The site on this DUF4143 domain-containing protein poses a problem of mixed chemistry: a binder must cover a broad patch of aliphatic and aromatic side chains while accommodating the charged groups beside it. The candidate is an 81-residue minibinder. All structures and binding outcomes described here are computed, and none has experimental support.

Target sequence: MLGANNQKLKEDLLTTGFLFESAVVHDLRIMVEALGGKIYHYRDSNGHEIDAVLTFPDGRWAAVEIKLGAKAALNAQDSLKKAVAQIKAAQPPAFLAIISGNGPTLTLGENTITFPLSSLGWHGK

Starting binder sequence: DDYLITEAEYERDGGYIIIYLTAEDDDDRRYRFRARFDYATGELVEFERVDDDDDDDDERIRRRLLILAQFLAIIIILLNR

Structure prediction before any mutation:
């Protein structure tokens, strides 16, 4: 009984996270294409994954992770940097970004930012 | 959560970045906003609905579109450094 309720709650939370990521990727695609750029999902044969890689007409690129929760967003920096390090590109990324549903906007070092989509009530309602 | 952006446009107007965002909600209602940002600082100067047909703005949609417009302005500024 308890296990079945926990499993359904876990599945609902995972679905919510997927829907959030899909909505952010959709919005990002429209905005990046307005800049003349493109957006890709990155996954290599070693299992490294980046939610969104942005490419721009002048050859620059950027990498974005999308996390619903603020704690997950803060913990995503190392994973994002590791995945970026595996990409063989002519130049380093112009910036790294972590988009979260809540949490602070932070500068996480060299050209790395976090960007909450909402600071008002998102986390709770 | 109730809407998605369907169109984004931008232009440079002297020392400003002008961004247009169009969004549609689950009922296919359309919202179009214009944001003006200072190019040098990224500060918001103006944010107005520009497709107004007499509808009141949904404050939640307005707020989220402003945040997304600010994100786009930051990208534009970063790409031009």
């Amino acid at each position: 009984m308890l296990g079945a309720n926990n499993q359904k709650l876990k599945e609902d939370l995972l679905t919510t996270g997927f829907l959030f990521e899909s909505a952010v990727v959709h919005d990002l695609r429209i905005m990046v294409e307005a800049l003349g750029g493109k957006i890709y999902h990155y996954r290599d044969s070693n299992g490294h994954e980046i939610d969104a890689v942005l490419t721009f007409p002048d050859g620059r690129w950027a990498a974005v992770e999308i996390k619903l929760g603020a704690k997950a967003a803060l913990n995503a920096q190392d994973s994002l940097k590791k995945a970026v390090a595996q990409i063989k590109a002519a130049q380093p990324p112009a910036f790294l970004a972590i988009i979260s549903g809540n949490g602070p906007t932070l500068t996480l070092g060299e050209n790395t930012i976090t960007f909450p989509l909402s600071s008002l009530g998102w986390h709770g309602k | 959560d109730d809407y998605l952006i369907t169109e984004a446009e931008y232009e440079r107007d002297g020392g400003y970045i002008i961004i247009y965002l169009t969004a549609e909600d689950d009922d296919d209602r359309r919202y179009r906003f214009r944001a003006r940002f200072d190019y040098a600082t990224g500060e918001l100067v103006e944010f107005e609905r520009v497709d107004d047909d007499d509808d009141d703005d949904d404050e939640r949609i307005r707020r989220r579109l402003l945040i997304l417009a600010q994100f786009l302005a930051i990208i534009i500024i970063l790409l031009n450094r």

In the starting model, the binder's first strand lies along a target helix, from A23 to L35. The binder's own helix pairs R64 with target D27 and presents a run of apolar residues, from I67 to L79, to a surface that includes target M31, L35, F56, F95 and F115. Each design makes one substitution in the template, the best binder so far, which is initially the starting sequence.

Judged against the template, E7→I confers no appreciable change in predicted binding. The glutamate, on the first strand, only grazes target I30, and isoleucine finds no lasting partner. The binder shifts, giving up some strand contacts with target H26 and D27 while binder F71 gains target V24, D27 and L117, changes that may offset one another.

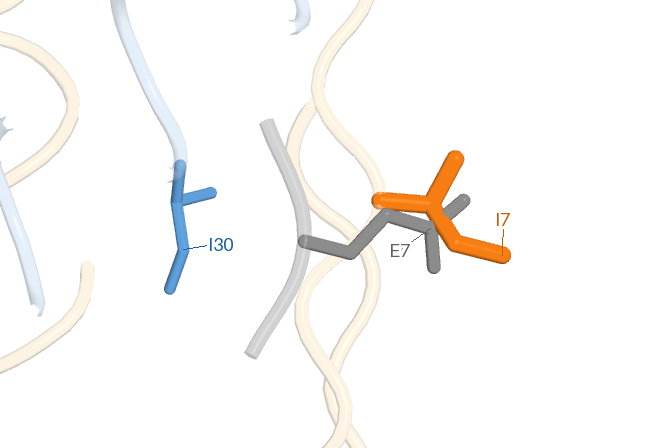
E7→I near target I30, with the old side chain in gray, the new one in orange and target residues in blue. Throughout, dashed lines are the polar contacts of just the one model drawn; the text goes by what most predictions agree on, which may be fewer bonds.

As the models have it, L79→W is a large loss for binding. Near the end of the binder helix, leucine rests against target F56 and R60 and forms a backbone hydrogen bond with R60. The variant cannot be placed reliably, which suggests that this position depends on the particular fit of leucine, something a bulky indole does not reproduce.

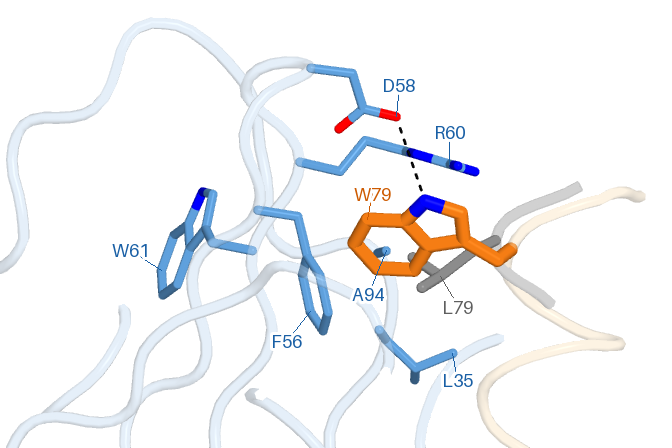
L79→W with target L35, F56, D58, R60, W61 and A94.

Applied to this binder, L21→G is predicted to be neutral. The second-strand leucine lies at the fringe of target M31, and glycine makes no persistent contact. The pose again moves, losing some first-strand contacts with target H26 and D27, while binder F71 gains target D27 and L120 and binder I75 gains target M31. The helix may thus compensate.

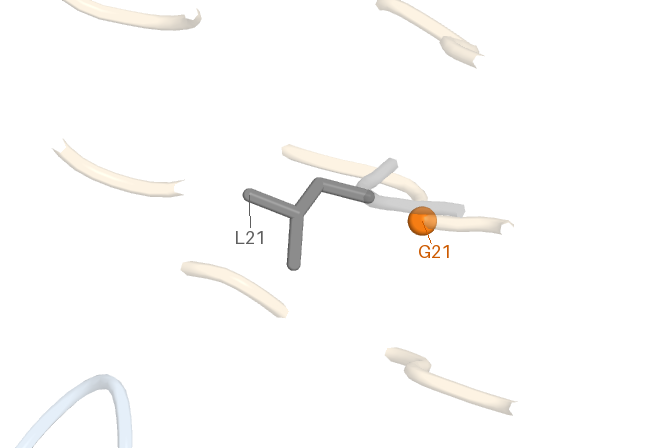
L21→G, with the old binder superimposed on the new pose.

Set beside the template, the L79→Q variant is expected to bind far more weakly. No dependable pose emerges to replace the leucine's contacts with target F56 and R60. Glutamine is of broadly similar size, but its polar amide is presumably a poor substitute for a branched hydrocarbon against a phenyl ring.

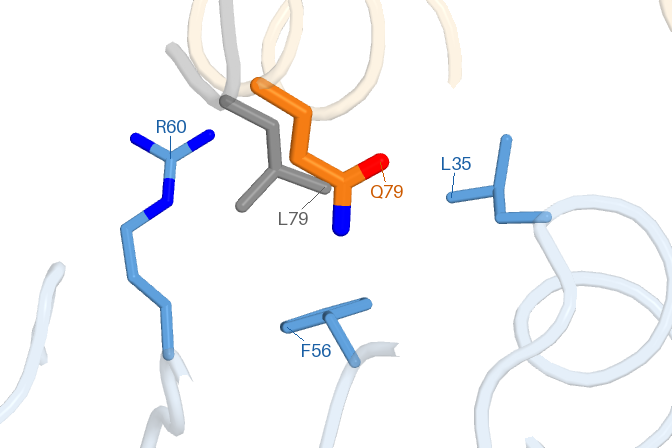
L79→Q superimposed on the template pose, with target L35, F56 and R60.

The calculations indicate that Y10→G disfavors complex formation. The tyrosine extends from the first strand to cover target L35, and without it the binder's placement becomes uncertain. Glycine both removes that packing surface and tends to destabilize strands, and either effect could contribute.

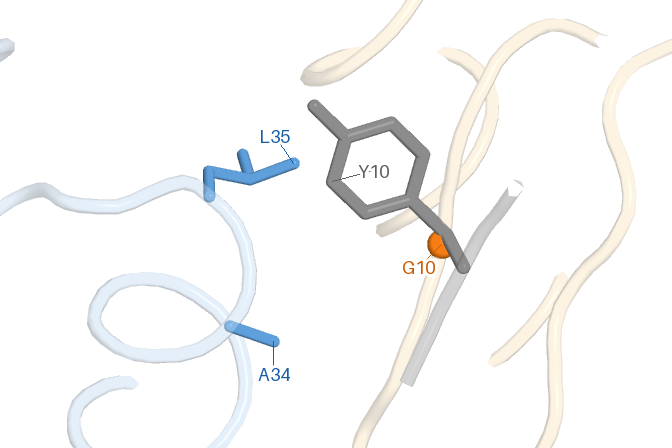
Y10→G superimposed on the template pose, with target A34 and L35.

With E7→D, predicted binding holds steady. Shortening the acidic side chain removes only a glancing contact with target I30. Since isoleucine is equally tolerated, binder position 7 appears to contribute little to the interface.

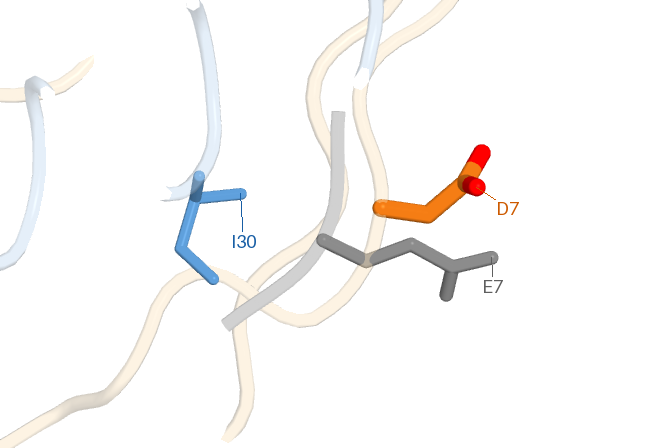
E7→D beside target I30.

Relative to the template, I74→V confers essentially no change in modelled binding. The helix isoleucine leans on target F115, and valine, in a shifted pose, keeps that contact and also meets target W122. The smaller branched side chain evidently suffices, but the added contact brings no clear advantage and the template is retained.

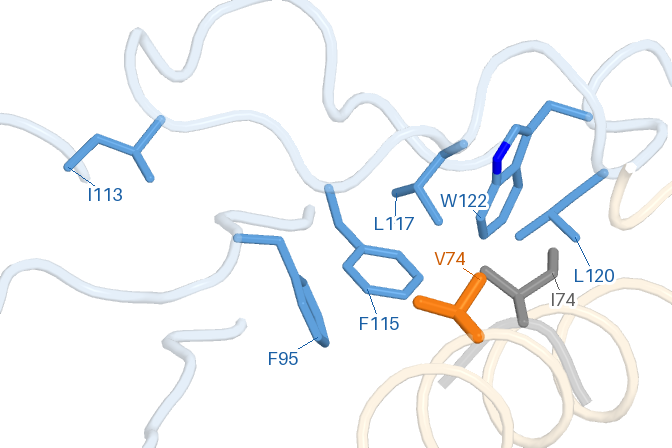
I74→V with target F95, I113, F115, L117, L120 and W122.

On the computed evidence, L79→Y is a severe loss for binding. The leucine's packing and backbone hydrogen bond give way to a complex with no trustworthy geometry. Tyrosine might seem a natural partner for target F56, yet, as with tryptophan, a large flat ring apparently cannot stand in for a compact aliphatic group.

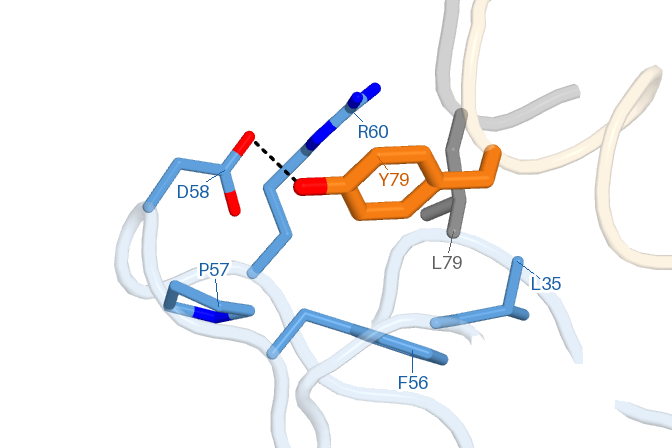
L79→Y with target L35, F56, P57, D58 and R60.

In this binder, R64→L is predicted to be strongly detrimental. The helix arginine forms a salt bridge with target D27, whereas the leucine variant has no well-defined docking. Leucine can neither balance the carboxylate's charge nor donate a side-chain hydrogen bond, so the result probably reflects the loss of a polar anchor in a largely apolar interface.

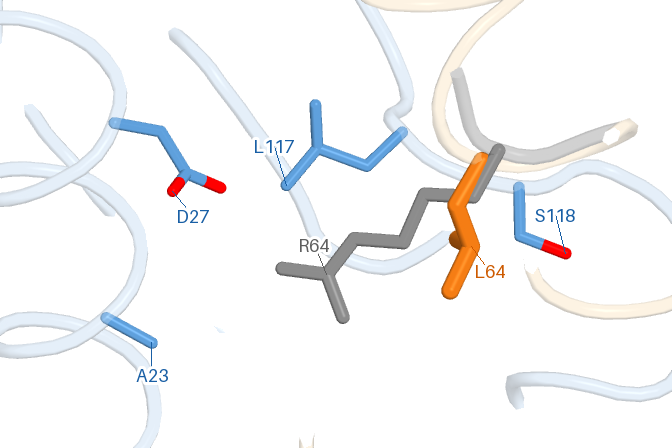
R64→L superimposed on the template pose, with target A23, D27, L117 and S118.

The R63→L variant and the template are expected to bind about equally. Arginine and leucine alike only skim target L120. The contrast with binder position 64 is instructive: adjacent helix residues point in different directions, and the same chemical exchange seems to cost little where there is no salt bridge to break.

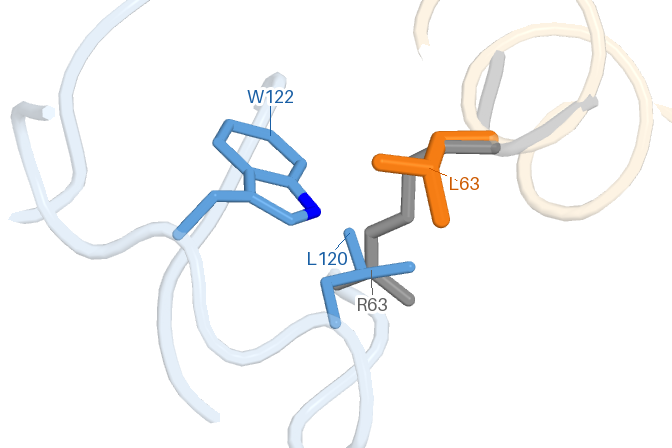
R63→L, with the old binder superimposed on the new pose beside target L120 and W122.

According to the calculations, I75→G heavily disfavors complex formation. The isoleucine sits among target L35, F56 and F95, and the glycine variant yields no credible arrangement of the complex. Removing the side chain probably leaves this hydrophobic cluster uncovered, and glycine may also loosen the binder helix.

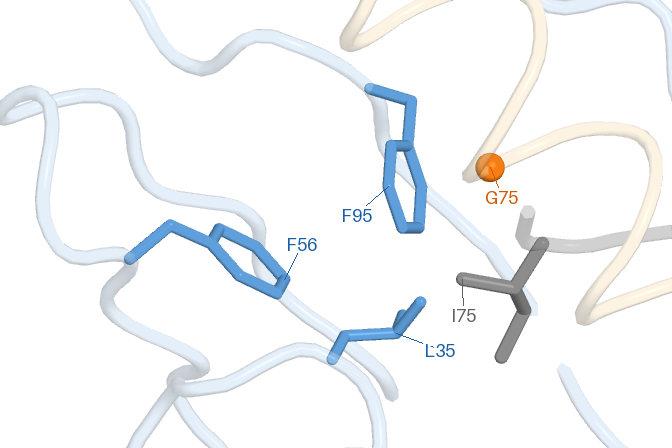
I75→G with target L35, F56 and F95.

With L79→P, predicted binding deteriorates sharply. The binder no longer docks convincingly, so the cause must be inferred. Proline lacks leucine's reach toward target F56, and its ring may distort the helical backbone that hydrogen-bonds to target R60.

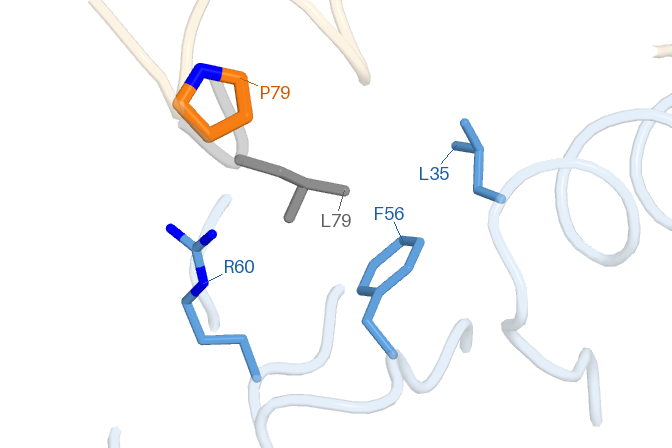
L79→P superimposed on the template pose, with target L35, F56 and R60.

Judged against the template, L79→D confers greatly diminished binding in the prediction. An acid could in principle pair with target R60, but no reliable pose supports that idea. Aspartate gives up the leucine's apolar surface and would bring a charge close to target F56 and D58, which is likely to be costly.

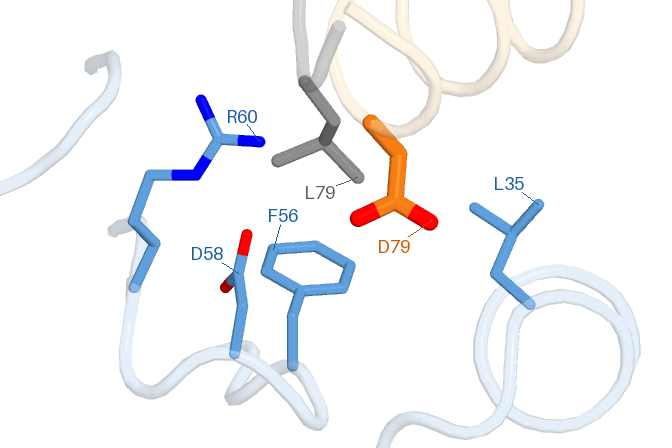
L79→D superimposed on the template pose, with target L35, F56, D58 and R60.

In the models, L79→E is a major loss for binding. The longer acid also leaves the binder's position unresolved. Aromatic, amide, cyclic and acidic replacements all fare badly, so the simplest reading is that the surface formed by target F56 and R60 prefers leucine's combination of shape and hydrophobicity.

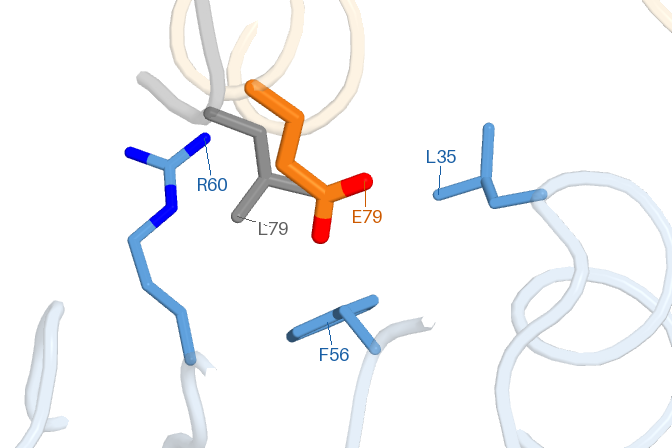
L79→E superimposed on the template pose, with target L35, F56 and R60.

Introduced at the binder's N-terminus, D1→Y is predicted to be neutral. The aspartate has no stable partner, whereas tyrosine settles against target F20 and A23. These new contacts do not translate into a gain, perhaps because ordering a loose terminus has its own cost. The starting sequence remains the template.

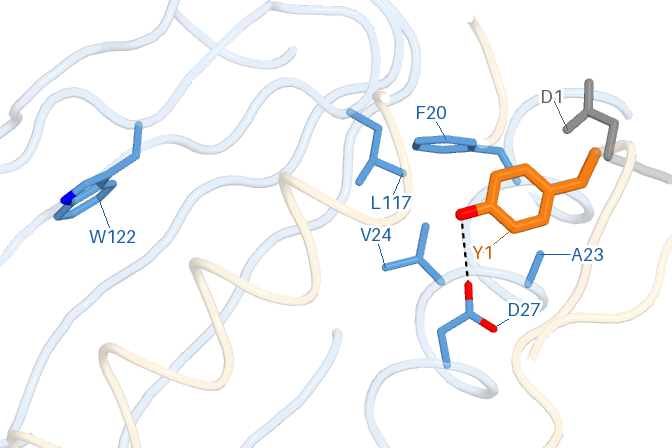
D1→Y with target F20, A23, V24, D27, L117 and W122.

Compared with the template, the L78→I variant is expected to bind much more tightly. Leucine at this position, late in the helix, contacts target F95. Isoleucine preserves that contact, reaches target I113 and adds a backbone hydrogen bond to target R60. Because the two residues are isomers, the gain plausibly comes from shape: branching nearer the backbone may seat the helix end better against the target's strands. This design becomes the template.

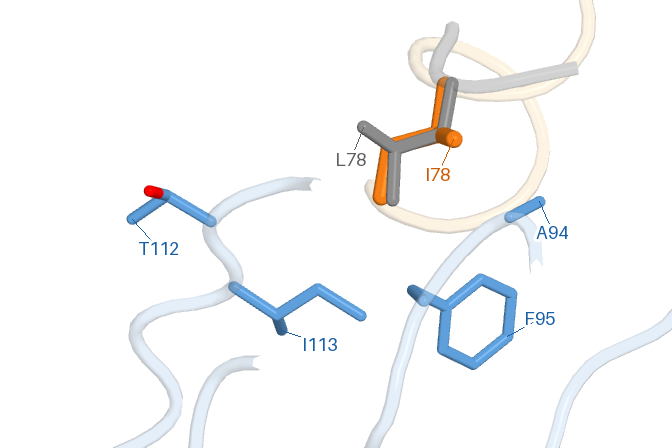
L78→I with target A94, F95, T112 and I113.

The calculations indicate that I67→A, made in the new template, favors complex formation. The helix isoleucine touches target F115 and L117, and alanine keeps only L117, so the contacts alone do not explain the improvement. A smaller side chain may relieve crowding, and alanine's high helix propensity may also help. The substitution is carried forward.

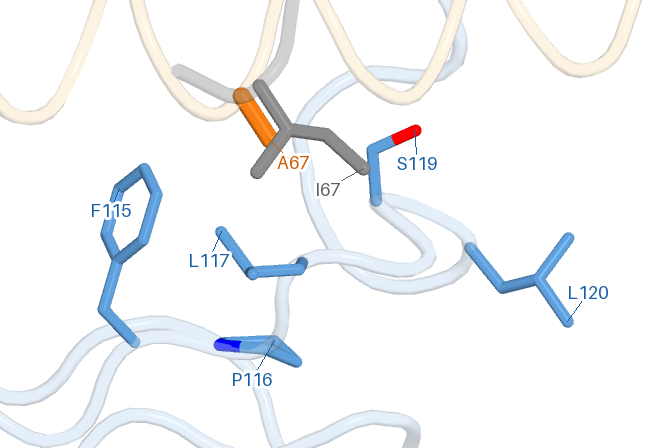
I67→A with target F115, P116, L117, S119 and L120.

The best design overall is therefore I67→A/L78→I, which has a confidently modelled interface and is predicted to bind far better than the starting sequence. In this model, binder I78 keeps target F95 and the hydrogen bond to target R60, though not the contact with target I113. Binder L66 and Q70 both meet target W122, and Q70 also covers target F115.

Final binder sequence: DDYLITEAEYERDGGYIIIYLTAEDDDDRRYRFRARFDYATGELVEFERVDDDDDDDDERIRRRLLALAQFLAIIIIILNR

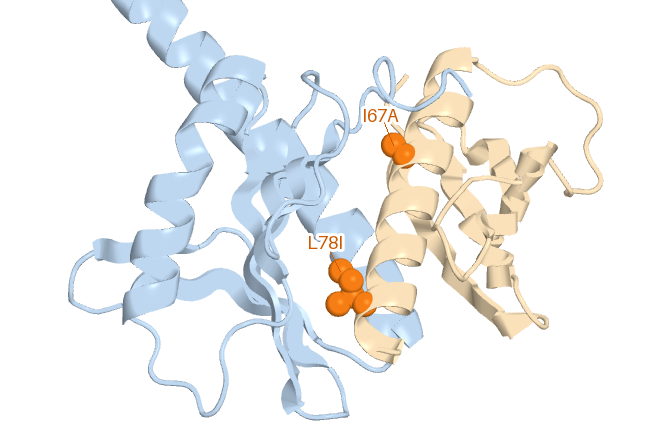
The final complex, with the target in pale blue, the binder in pale orange and the I67→A/L78→I side chains as orange spheres.

For this target, the predictions favor a closely fitted hydrophobic helix, supported by an adjacent strand and a salt bridge. The binder positions that appear to carry the interface are arginine at 64 against target D27, a substantial aliphatic residue at 75 among target L35, F56 and F95, leucine at 79 against target F56 and R60, and a packing side chain such as tyrosine at 10 over target L35. Isoleucine is preferred to leucine at 78 and, in that background, alanine to isoleucine at 67. Binder L68, F71 and L72 also line the modelled interface, although no substitution tests them.

The predictions argue against glycine at binder positions 10 and 75, against exchanging the charge at 64 for a hydrocarbon, and against aromatic, polar, acidic or proline residues at 79. They are indifferent to valine at 74 and to the changes tried at peripheral positions 1, 7, 21 and 63, and so favor refining side-chain shape along the helix over adding hydrophobic surface at the margins.